Scientist: Which surface of the target, a bacterial lipoyl-binding domain-containing protein, does this antibody Fv cover?

Target: MRHPITYEQTGGEGGDAAVAEWLVKVGDEVSQGQAVVEVDVDKVITEIAAPETGLLVQIDIEVDEPVLPGQVLGYIESEN

Starting design: VH: EVKLVESGGGLVKPGGSLKLSCAASGFTFDKYWMSWVRQSPEKRLEWVAEVRPNPGLTYYPDTVTGRFTISRDNAKNILYLEMSSLRSEDTAMYYCTRFVVRQSKGSAEAYWGQGTLVTVSA VL: DILLTQSPASLSASVGETVTITCRASENVENFLAWYQQKQGKSPQLLVYNAANLEEGVPSRFSGSGSDTQFSLKINTLQPEDFGTYYCQHFAGRLWTFGGGTKLEIK

Predicted starting complex, target first:
């Protein structure tokens, strides 16, 4: 089952957000709550955690690409 | 460790131009926002430019917009500030800075160089 | 633009005293406020970020508090090395704003 990794942040005064770093690669196993990607909002860096345990199967937003609130950054696939 | 070294300050006449440099070492330069902050003789601090890590989009306050240009060379780890149409009120110590807050880790990093003095005087 | 108003502009105090410096923002800045110390001839040094978080290596006699538009820096039991100038700074968004500074002098 595929689970989206979503940028839920609505904070700041409308500062620019971008992916700063993916902490894992496509094909890596991840645990629920494990930090998988960092988002930089005008020098304030926030980590986004894996919503479920599983395999990172897709990255949709690469490093340095802009991120909007609610945007899906990638997907984790869980077994069952 | 992290090191920021400014250079290029000096005495210049009103209307003149000057280019500052900041040599950066001890960190992955192309992953950080870089900024210039100046301090007037009256000790007031003013941010005057910043540039994104990559791509290098730039931002300025109204006080210097159109006169100052920040740029970076990620291959050489050098930050620049080109200043034109200089005025007496641009006289200040100019600092190269790196600032970031990491919310999930509960940490902040604030690095300032030693500054380079710019004096604008007839 | 967001304006930061520091008070007092200057303050005289003795070693061992406790002092409080304030910073008022013209708009709600949540907790995106930092405090710096600048000693004569040196660049500013970060003391506090996110209104109340002490930077690594900063003595626990320093504390920050407040949110939104009202912020304070408190220095308990002043030491000789604490004299200098203190600045608040708003750091969220693209624009940085500094307060006008508070000069803390020994008396």
């Amino acid at each position: 089952m595929r689970h989206p990794i979503t940028y839920e942040q609505t904070g700041g005064e409308g500062g620019d957000a971008a992916v700063a770093e993916w902490l894992v690669k496509v094909g890596d196993e991840v645990s629920q709550g494990q930090a998988v990607v960092e988002v930089d909002v005008d020098k304030v860096i926030t980590e986004i955690a894996a919503p479920e345990t599983g395999l990172l199967v897709q990255i949709d937003i690469e490093v340095d690409e802009p991120v909007l609130p609610g945007q899906v950054l990638g997907y984790i696939e869980s077994e069952n | 460790e992290v090191k920021l070294v400014e250079s290029g300050g000096g005495l210049v006449k009103p209307g003149g131009s000057l280019k500052l440099s900041c040599a950066a070492s001890g960190f992955t330069f192309d992953k950080y926002w870089m900024s210039w902050v100046r301090q007037s003789p009256e000790k007031r601090l003013e941010w005057v430019a910043e540039v994104r890590p990559n791509p290098g989009l730039t931002y300025y306050p109204d006080t210097v917009t159109g006169r100052f240009t920040i740029s970076r060379d990620n291959a050489k780890n050098i930050l620049y500030l080109e200043m034109s149409s200089l005025r007496s009120e641009d006289t200040a110590m100019y600092y190269c800075t790196r600032f970031v807050v990491r919310q999930s880790k509960g940490s902040a990093e604030a690095y300032w160089g030693q500054g380079t003095l710019v004096t604008v005087s007839a | 633009d967001i304006l930061l108003t520091q008070s007092p502009a200057s303050l005289s105090a003795s070693v061992g005293e406790t002092v409080t410096i304030t910073c008022r923002a013209s708009e709600n800045v949540e907790n995106f406020l930092a405090w710096y110390q600048q000693k004569q001839g040196k660049s500013p040094q970060l003391l506090v970020y996110n209104a109340a978080n002490l930077e690594e290596g900063v003595p626990s006699r320093f504390s920050g508090s407040g949110s939104d538009t009202q912020f304070s820096l408190k220095i308990n039991t002043l030491q000789p090395e604490d004299f200098g100038t203190y600045y608040c700074q708003h750091f969220a968004g693209r624009l940085w704003t500094f307060g006008g500074g508070t000069k803390l002098e020994i008396k």

Colleague: Mostly strands, with a loop carrying target D42 and K43. Heavy CDR-H3 pairs backbone to backbone with target K43 and I45, and acidic residues such as target D16 and D40 lie nearby. Numbering is sequential along each chain. All structures and outcomes here are computed predictions about the interface, not measurements.

Scientist: What does heavy V100->Y + V101->Y do in CDR-H3?

Colleague: The variant is predicted to bind more weakly than the start. Heavy V100 packs against target K43 and I45, while heavy V101 hydrogen-bonds to their backbone. The tyrosines cannot be placed reliably, so contacts offer no explanation.

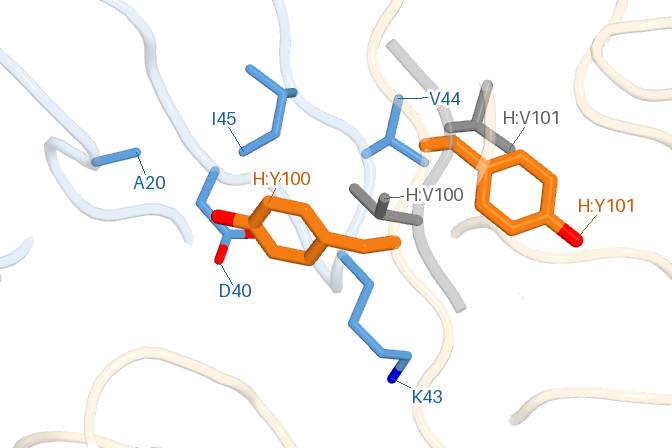
Heavy V100->Y + V101->Y near target D40, K43 and I45, with old side chains gray, new ones orange and target residues blue. Dashes in these pictures mark polar contacts in a single prediction; some don't hold up in repeat predictions, and the text doesn't count them.

Scientist: And heavy W33->Y + R102->F?

Colleague: Predicted affinity is essentially unchanged, so the start stays. In CDR-H1, heavy Y33 keeps tryptophan's hydrogen bond to target D40 and adds one to the D42 backbone. Heavy F102 lies against target I45, as arginine does. Heavy R52 gains a hydrogen bond, but heavy N54 loses one and heavy E50 approaches the like-charged target D42, so gains and losses may cancel.

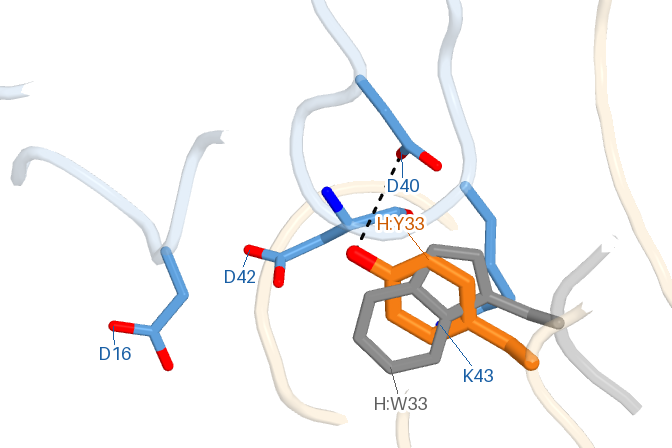
Heavy W33->Y beside target D40, D42 and K43.

Scientist: What about heavy V101->Y + S104->G?

Colleague: This pair is predicted to stabilize the complex and becomes the best design so far. Heavy Y101 preserves the backbone pairing and adds packing on target V44, which heavy Q103 and light F91 relinquish. Glycine gives up serine's hydrogen bond to the target E47 backbone. The ring may cover valine better, or glycine may relax the loop; their shares are unknown.

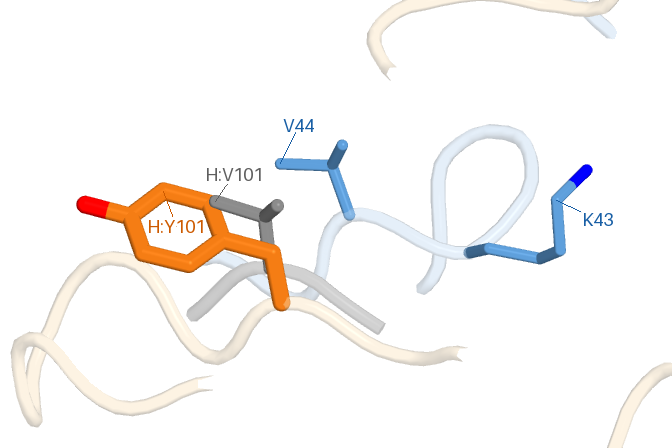
Heavy V101->Y beside target K43 and V44.

Scientist: Building on that, heavy Q103->I + light W96->Y?

Colleague: Predicted affinity is much lower. Heavy Q103 pairs with the target I45 backbone and touches T46, while light W96, in CDR-L3, rests against target K43. The new arrangement is uncertain, but a smaller ring might cover the lysine less well.

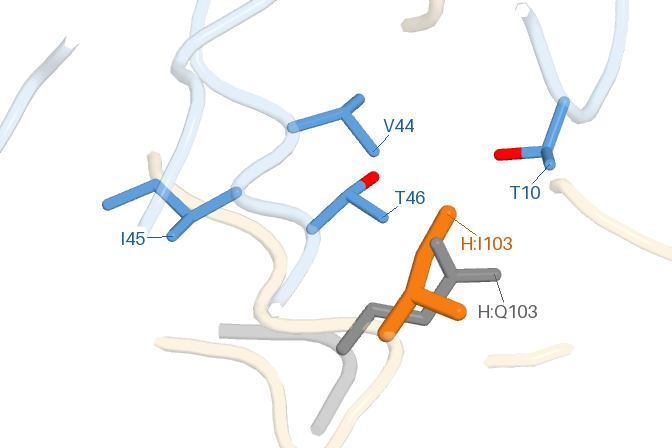
Heavy Q103->I near target V44, I45 and T46.

Scientist: How does heavy Y59->N + heavy Y101->R + light A92->V fare?

Colleague: The predicted effect is strongly negative. Heavy Y59, in CDR-H2, hydrogen-bonds to target D16, and light A92 only grazes target V44. With no dependable model, I can only suggest that asparagine is too short, or that arginine suits the hydrophobic target V44 poorly.

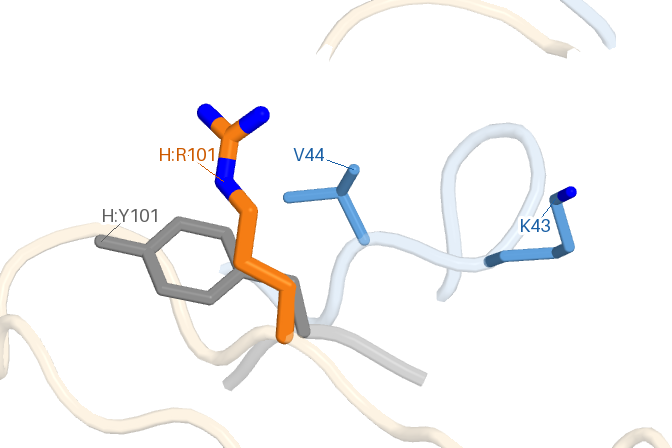
Heavy Y101->R beside target K43 and V44.

Scientist: Suppose we take heavy Y59->H + Q103->W.

Colleague: That is predicted to bind more weakly. Histidine may not reach target D16 as tyrosine does, and tryptophan is bulky for glutamine's place beside target T46. Both are inferences, since the binding geometry is unresolved.

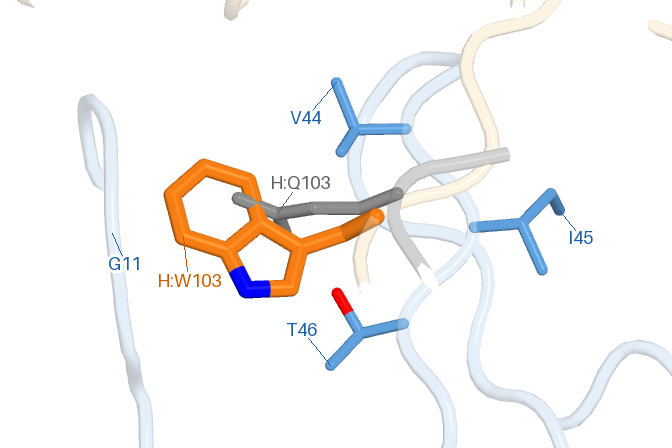
Heavy Q103->W near target V44, I45 and T46.

Scientist: What happens with heavy P55->L + R102->I?

Colleague: They are predicted to destabilize the complex. Heavy P55 just brushes target D64, and heavy R102 lies against target I45. No trustworthy structure emerges, though proline may help shape CDR-H2, and branched isoleucine may lack the reach of arginine or phenylalanine.

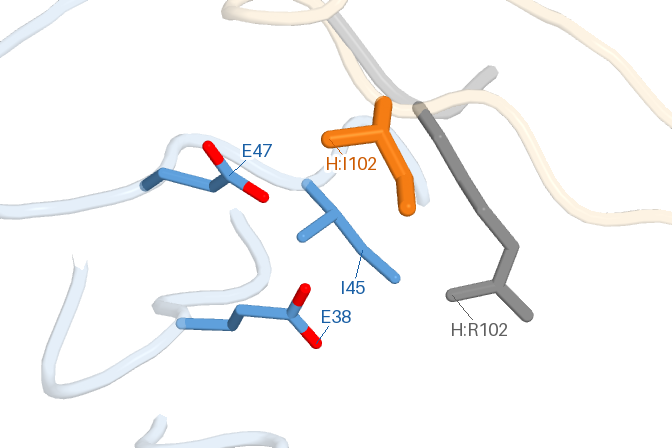
Heavy R102->I near target E38, I45 and E47.

Scientist: And heavy K31->N + heavy V100->Q + light W96->Q?

Colleague: Predicted affinity is lower. Heavy K31 has no stable contact in the best design so far, but heavy V100 and light W96 meet target I45 and K43, respectively. Polar glutamines plausibly replace that nonpolar packing poorly, although their positions are uncertain.

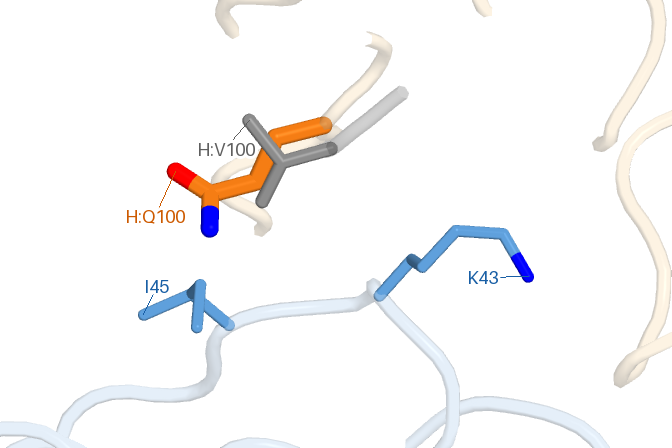
Heavy V100->Q beside target K43 and I45.

Scientist: What about heavy W33->I + heavy G104->S + light R94->S?

Colleague: This variant is predicted to bind far more weakly, and its placement is unclear. Heavy G104 reverts to serine, having only skimmed the target. Isoleucine cannot donate heavy W33's hydrogen bond to target D40, and serine cannot form light R94's salt bridge to target D16. Either loss could matter.

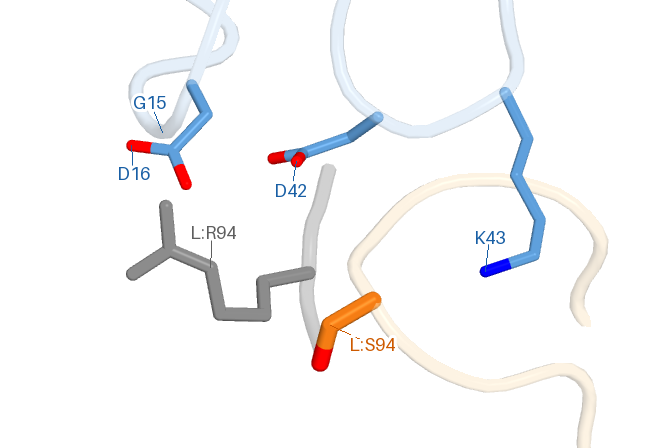
Light R94->S near target D16, D42 and K43.

Scientist: How about heavy R52->F + light W96->F?

Colleague: The pair is predicted to destabilize the complex greatly. Heavy R52 only skirts target D16, A17 and A18, but its charge may suit this acidic area. Phenylalanine also offers target K43 less ring surface than light W96. No reliable geometry confirms either idea.

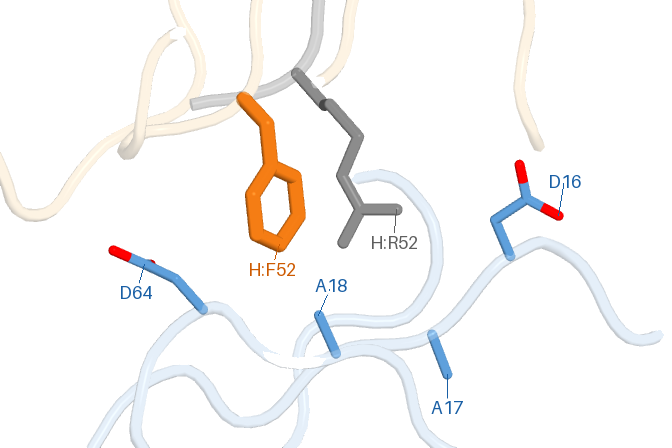
Heavy R52->F near target D16, A17, A18 and D64.

Scientist: And heavy R52->S + light R94->P?

Colleague: The predicted effect is negative. Both positive charges near target D16 disappear, and proline lacks a backbone NH, which could disturb light R94's backbone hydrogen bond to target D42. The new contacts cannot be established.

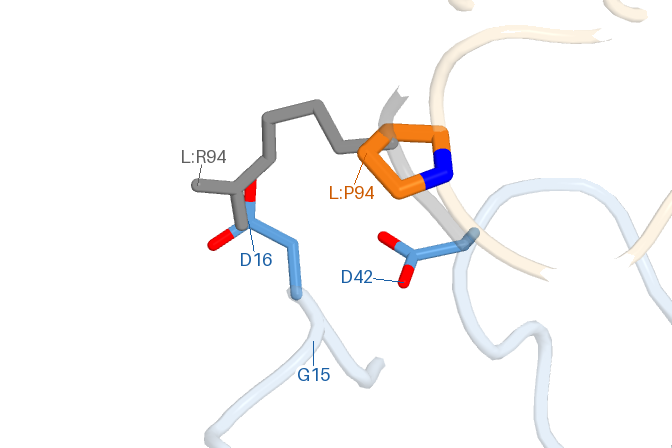
Light R94->P near target G15, D16 and D42.

Scientist: What comes of heavy E50->L + R52->Y + R102->N?

Colleague: Predicted affinity is far lower. Leucine cannot keep heavy E50's salt bridge to target K43, tyrosine removes a charge near target D16, and asparagine offers target I45 little nonpolar surface. Without a credible structure, none can be singled out.

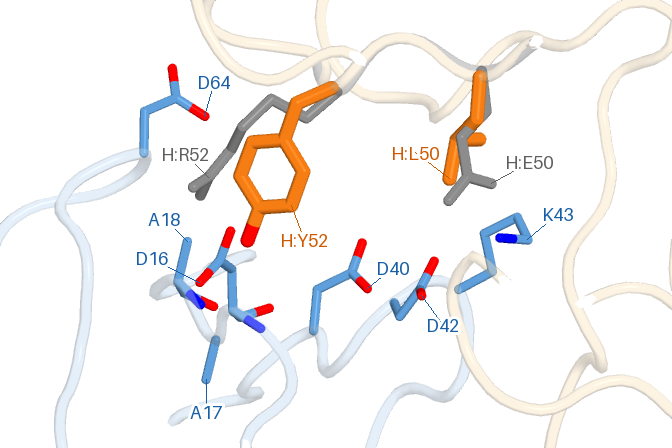
Heavy E50->L + R52->Y, overlaid on the earlier design's pose, near target D16, D42 and K43.

Scientist: What of heavy Y59->M + F99->Y + Y101->I?

Colleague: It is predicted to bind much more weakly. Heavy F99, in CDR-H3, hardly meets target K43. The other mutations remove the hydroxyl that bonds to target D16 and the ring against target V44, which may explain the result, though the variant's fit is undetermined.

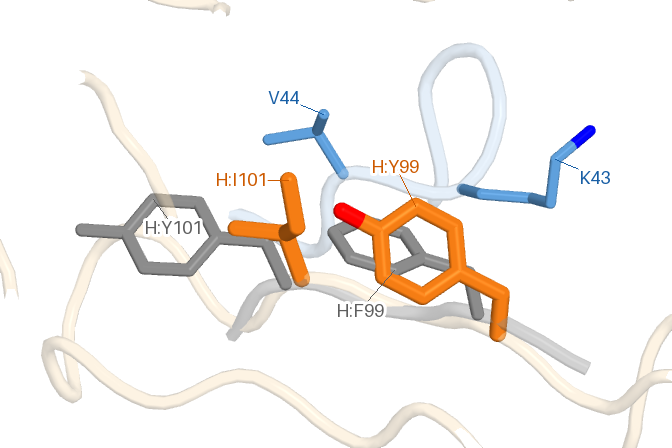
Heavy Y101->I + F99->Y with target K43 and V44.

Scientist: And heavy L57->S + V100->Y + R102->F?

Colleague: This combination is predicted to bind more tightly and becomes the best design so far. Where valine touches only target I45, heavy Y100 also packs on D40 and K43 and hydrogen-bonds to D40, a bond heavy W33 loses. Heavy F102 keeps the contact with target I45, and heavy Q103 gains a hydrogen bond to target T46. Heavy position 57, in CDR-H2, makes no lasting contact either way. The broader packing may help, but no mutation is isolated. The same tyrosines at heavy 100 and 101 lower predicted affinity in the starting design, so context evidently matters.

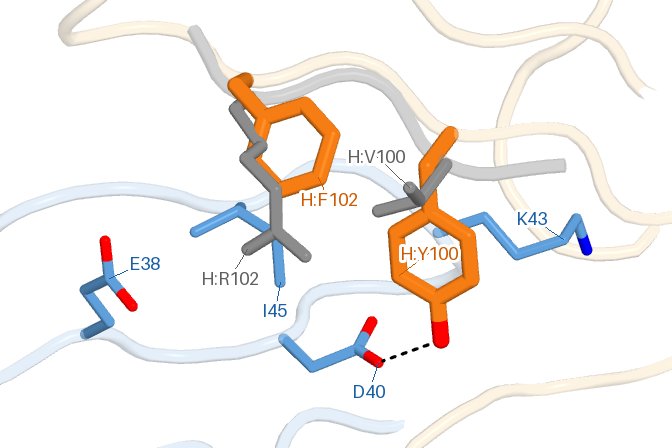
Heavy V100->Y + R102->F near target D40, K43 and I45.

Scientist: From there, heavy F99->Y + G106->N?

Colleague: The predicted effect is positive, and both carry forward. Heavy position 99 still only grazes target K43, and heavy 106 has no steady contact before or after. Contacts do not explain the gain; an effect on CDR-H3's shape is possible.

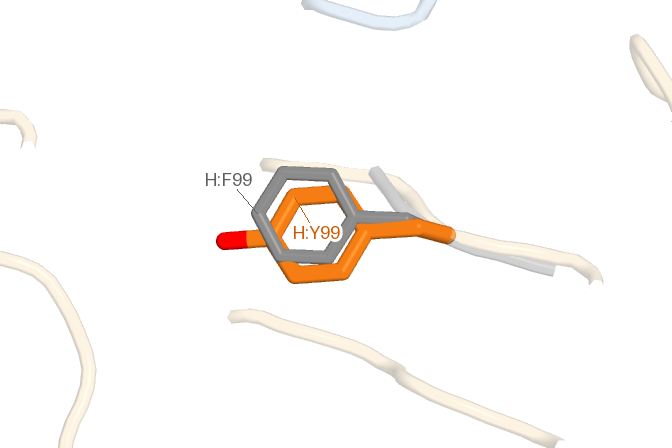
Heavy F99->Y, with no target residue close enough to be drawn.

Scientist: What about heavy F102->Y + light F91->D?

Colleague: They are predicted to destabilize the complex severely. Heavy F102 packs on target I45, and light F91 on target K43. Aspartate might seem a natural partner for lysine, but it removes an aromatic wall, while tyrosine adds polarity beside isoleucine. No dependable model separates these effects.

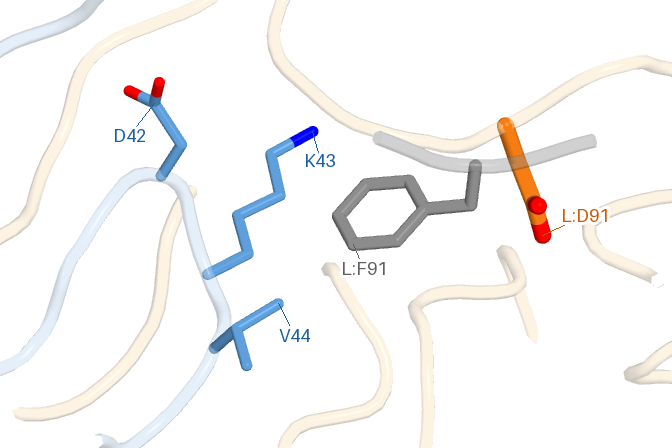
Light F91->D near target D42, K43 and V44.

Scientist: Which design is best overall?

Colleague: The one carrying heavy L57->S + F99->Y + V100->Y + V101->Y + R102->F + S104->G + G106->N, with the light chain unchanged. Its predicted affinity is much higher than the start's, and its modelled interface is moderately confident.

Final design: VH: EVKLVESGGGLVKPGGSLKLSCAASGFTFDKYWMSWVRQSPEKRLEWVAEVRPNPGSTYYPDTVTGRFTISRDNAKNILYLEMSSLRSEDTAMYYCTRYYYFQGKNSAEAYWGQGTLVTVSA VL: DILLTQSPASLSASVGETVTITCRASENVENFLAWYQQKQGKSPQLLVYNAANLEEGVPSRFSGSGSDTQFSLKINTLQPEDFGTYYCQHFAGRLWTFGGGTKLEIK

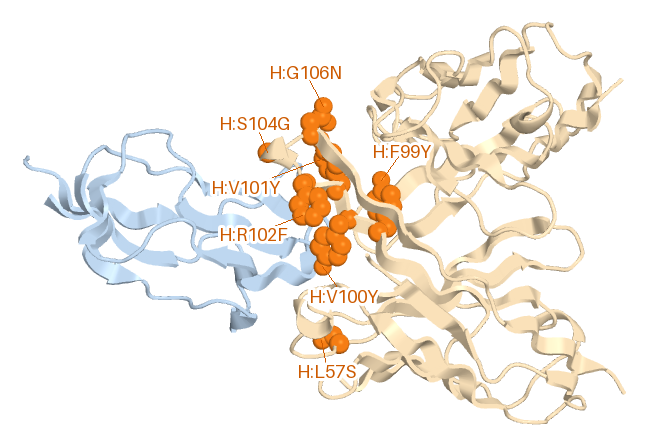
The whole final complex, with the target pale blue, the binder pale orange and side chains that differ from the start as orange spheres.

Scientist: So what does this target want from a binder?

Colleague: The predictions favor surrounding target K43 with aromatic rings, from heavy W33, heavy Y100, light F91 and light W96, while heavy E50 meets its charge. They favor backbone pairing from heavy Y101 and Q103 along target K43 to I45, with that glutamine also bonding to target T46 and heavy F102 covering target I45. The target's acids suit donors and positive charges: heavy Y100 for D40, heavy Y59 and R52 for D16, and light R94 for D42.

They disfavor shrinking the rings around target K43, removing those charged partners, or replacing heavy Y59, Y101 or Q103 with the side chains tried. Since every variant combines mutations, these are preferences for sets of residues, and a mutation that fares poorly in one combination may still suit another.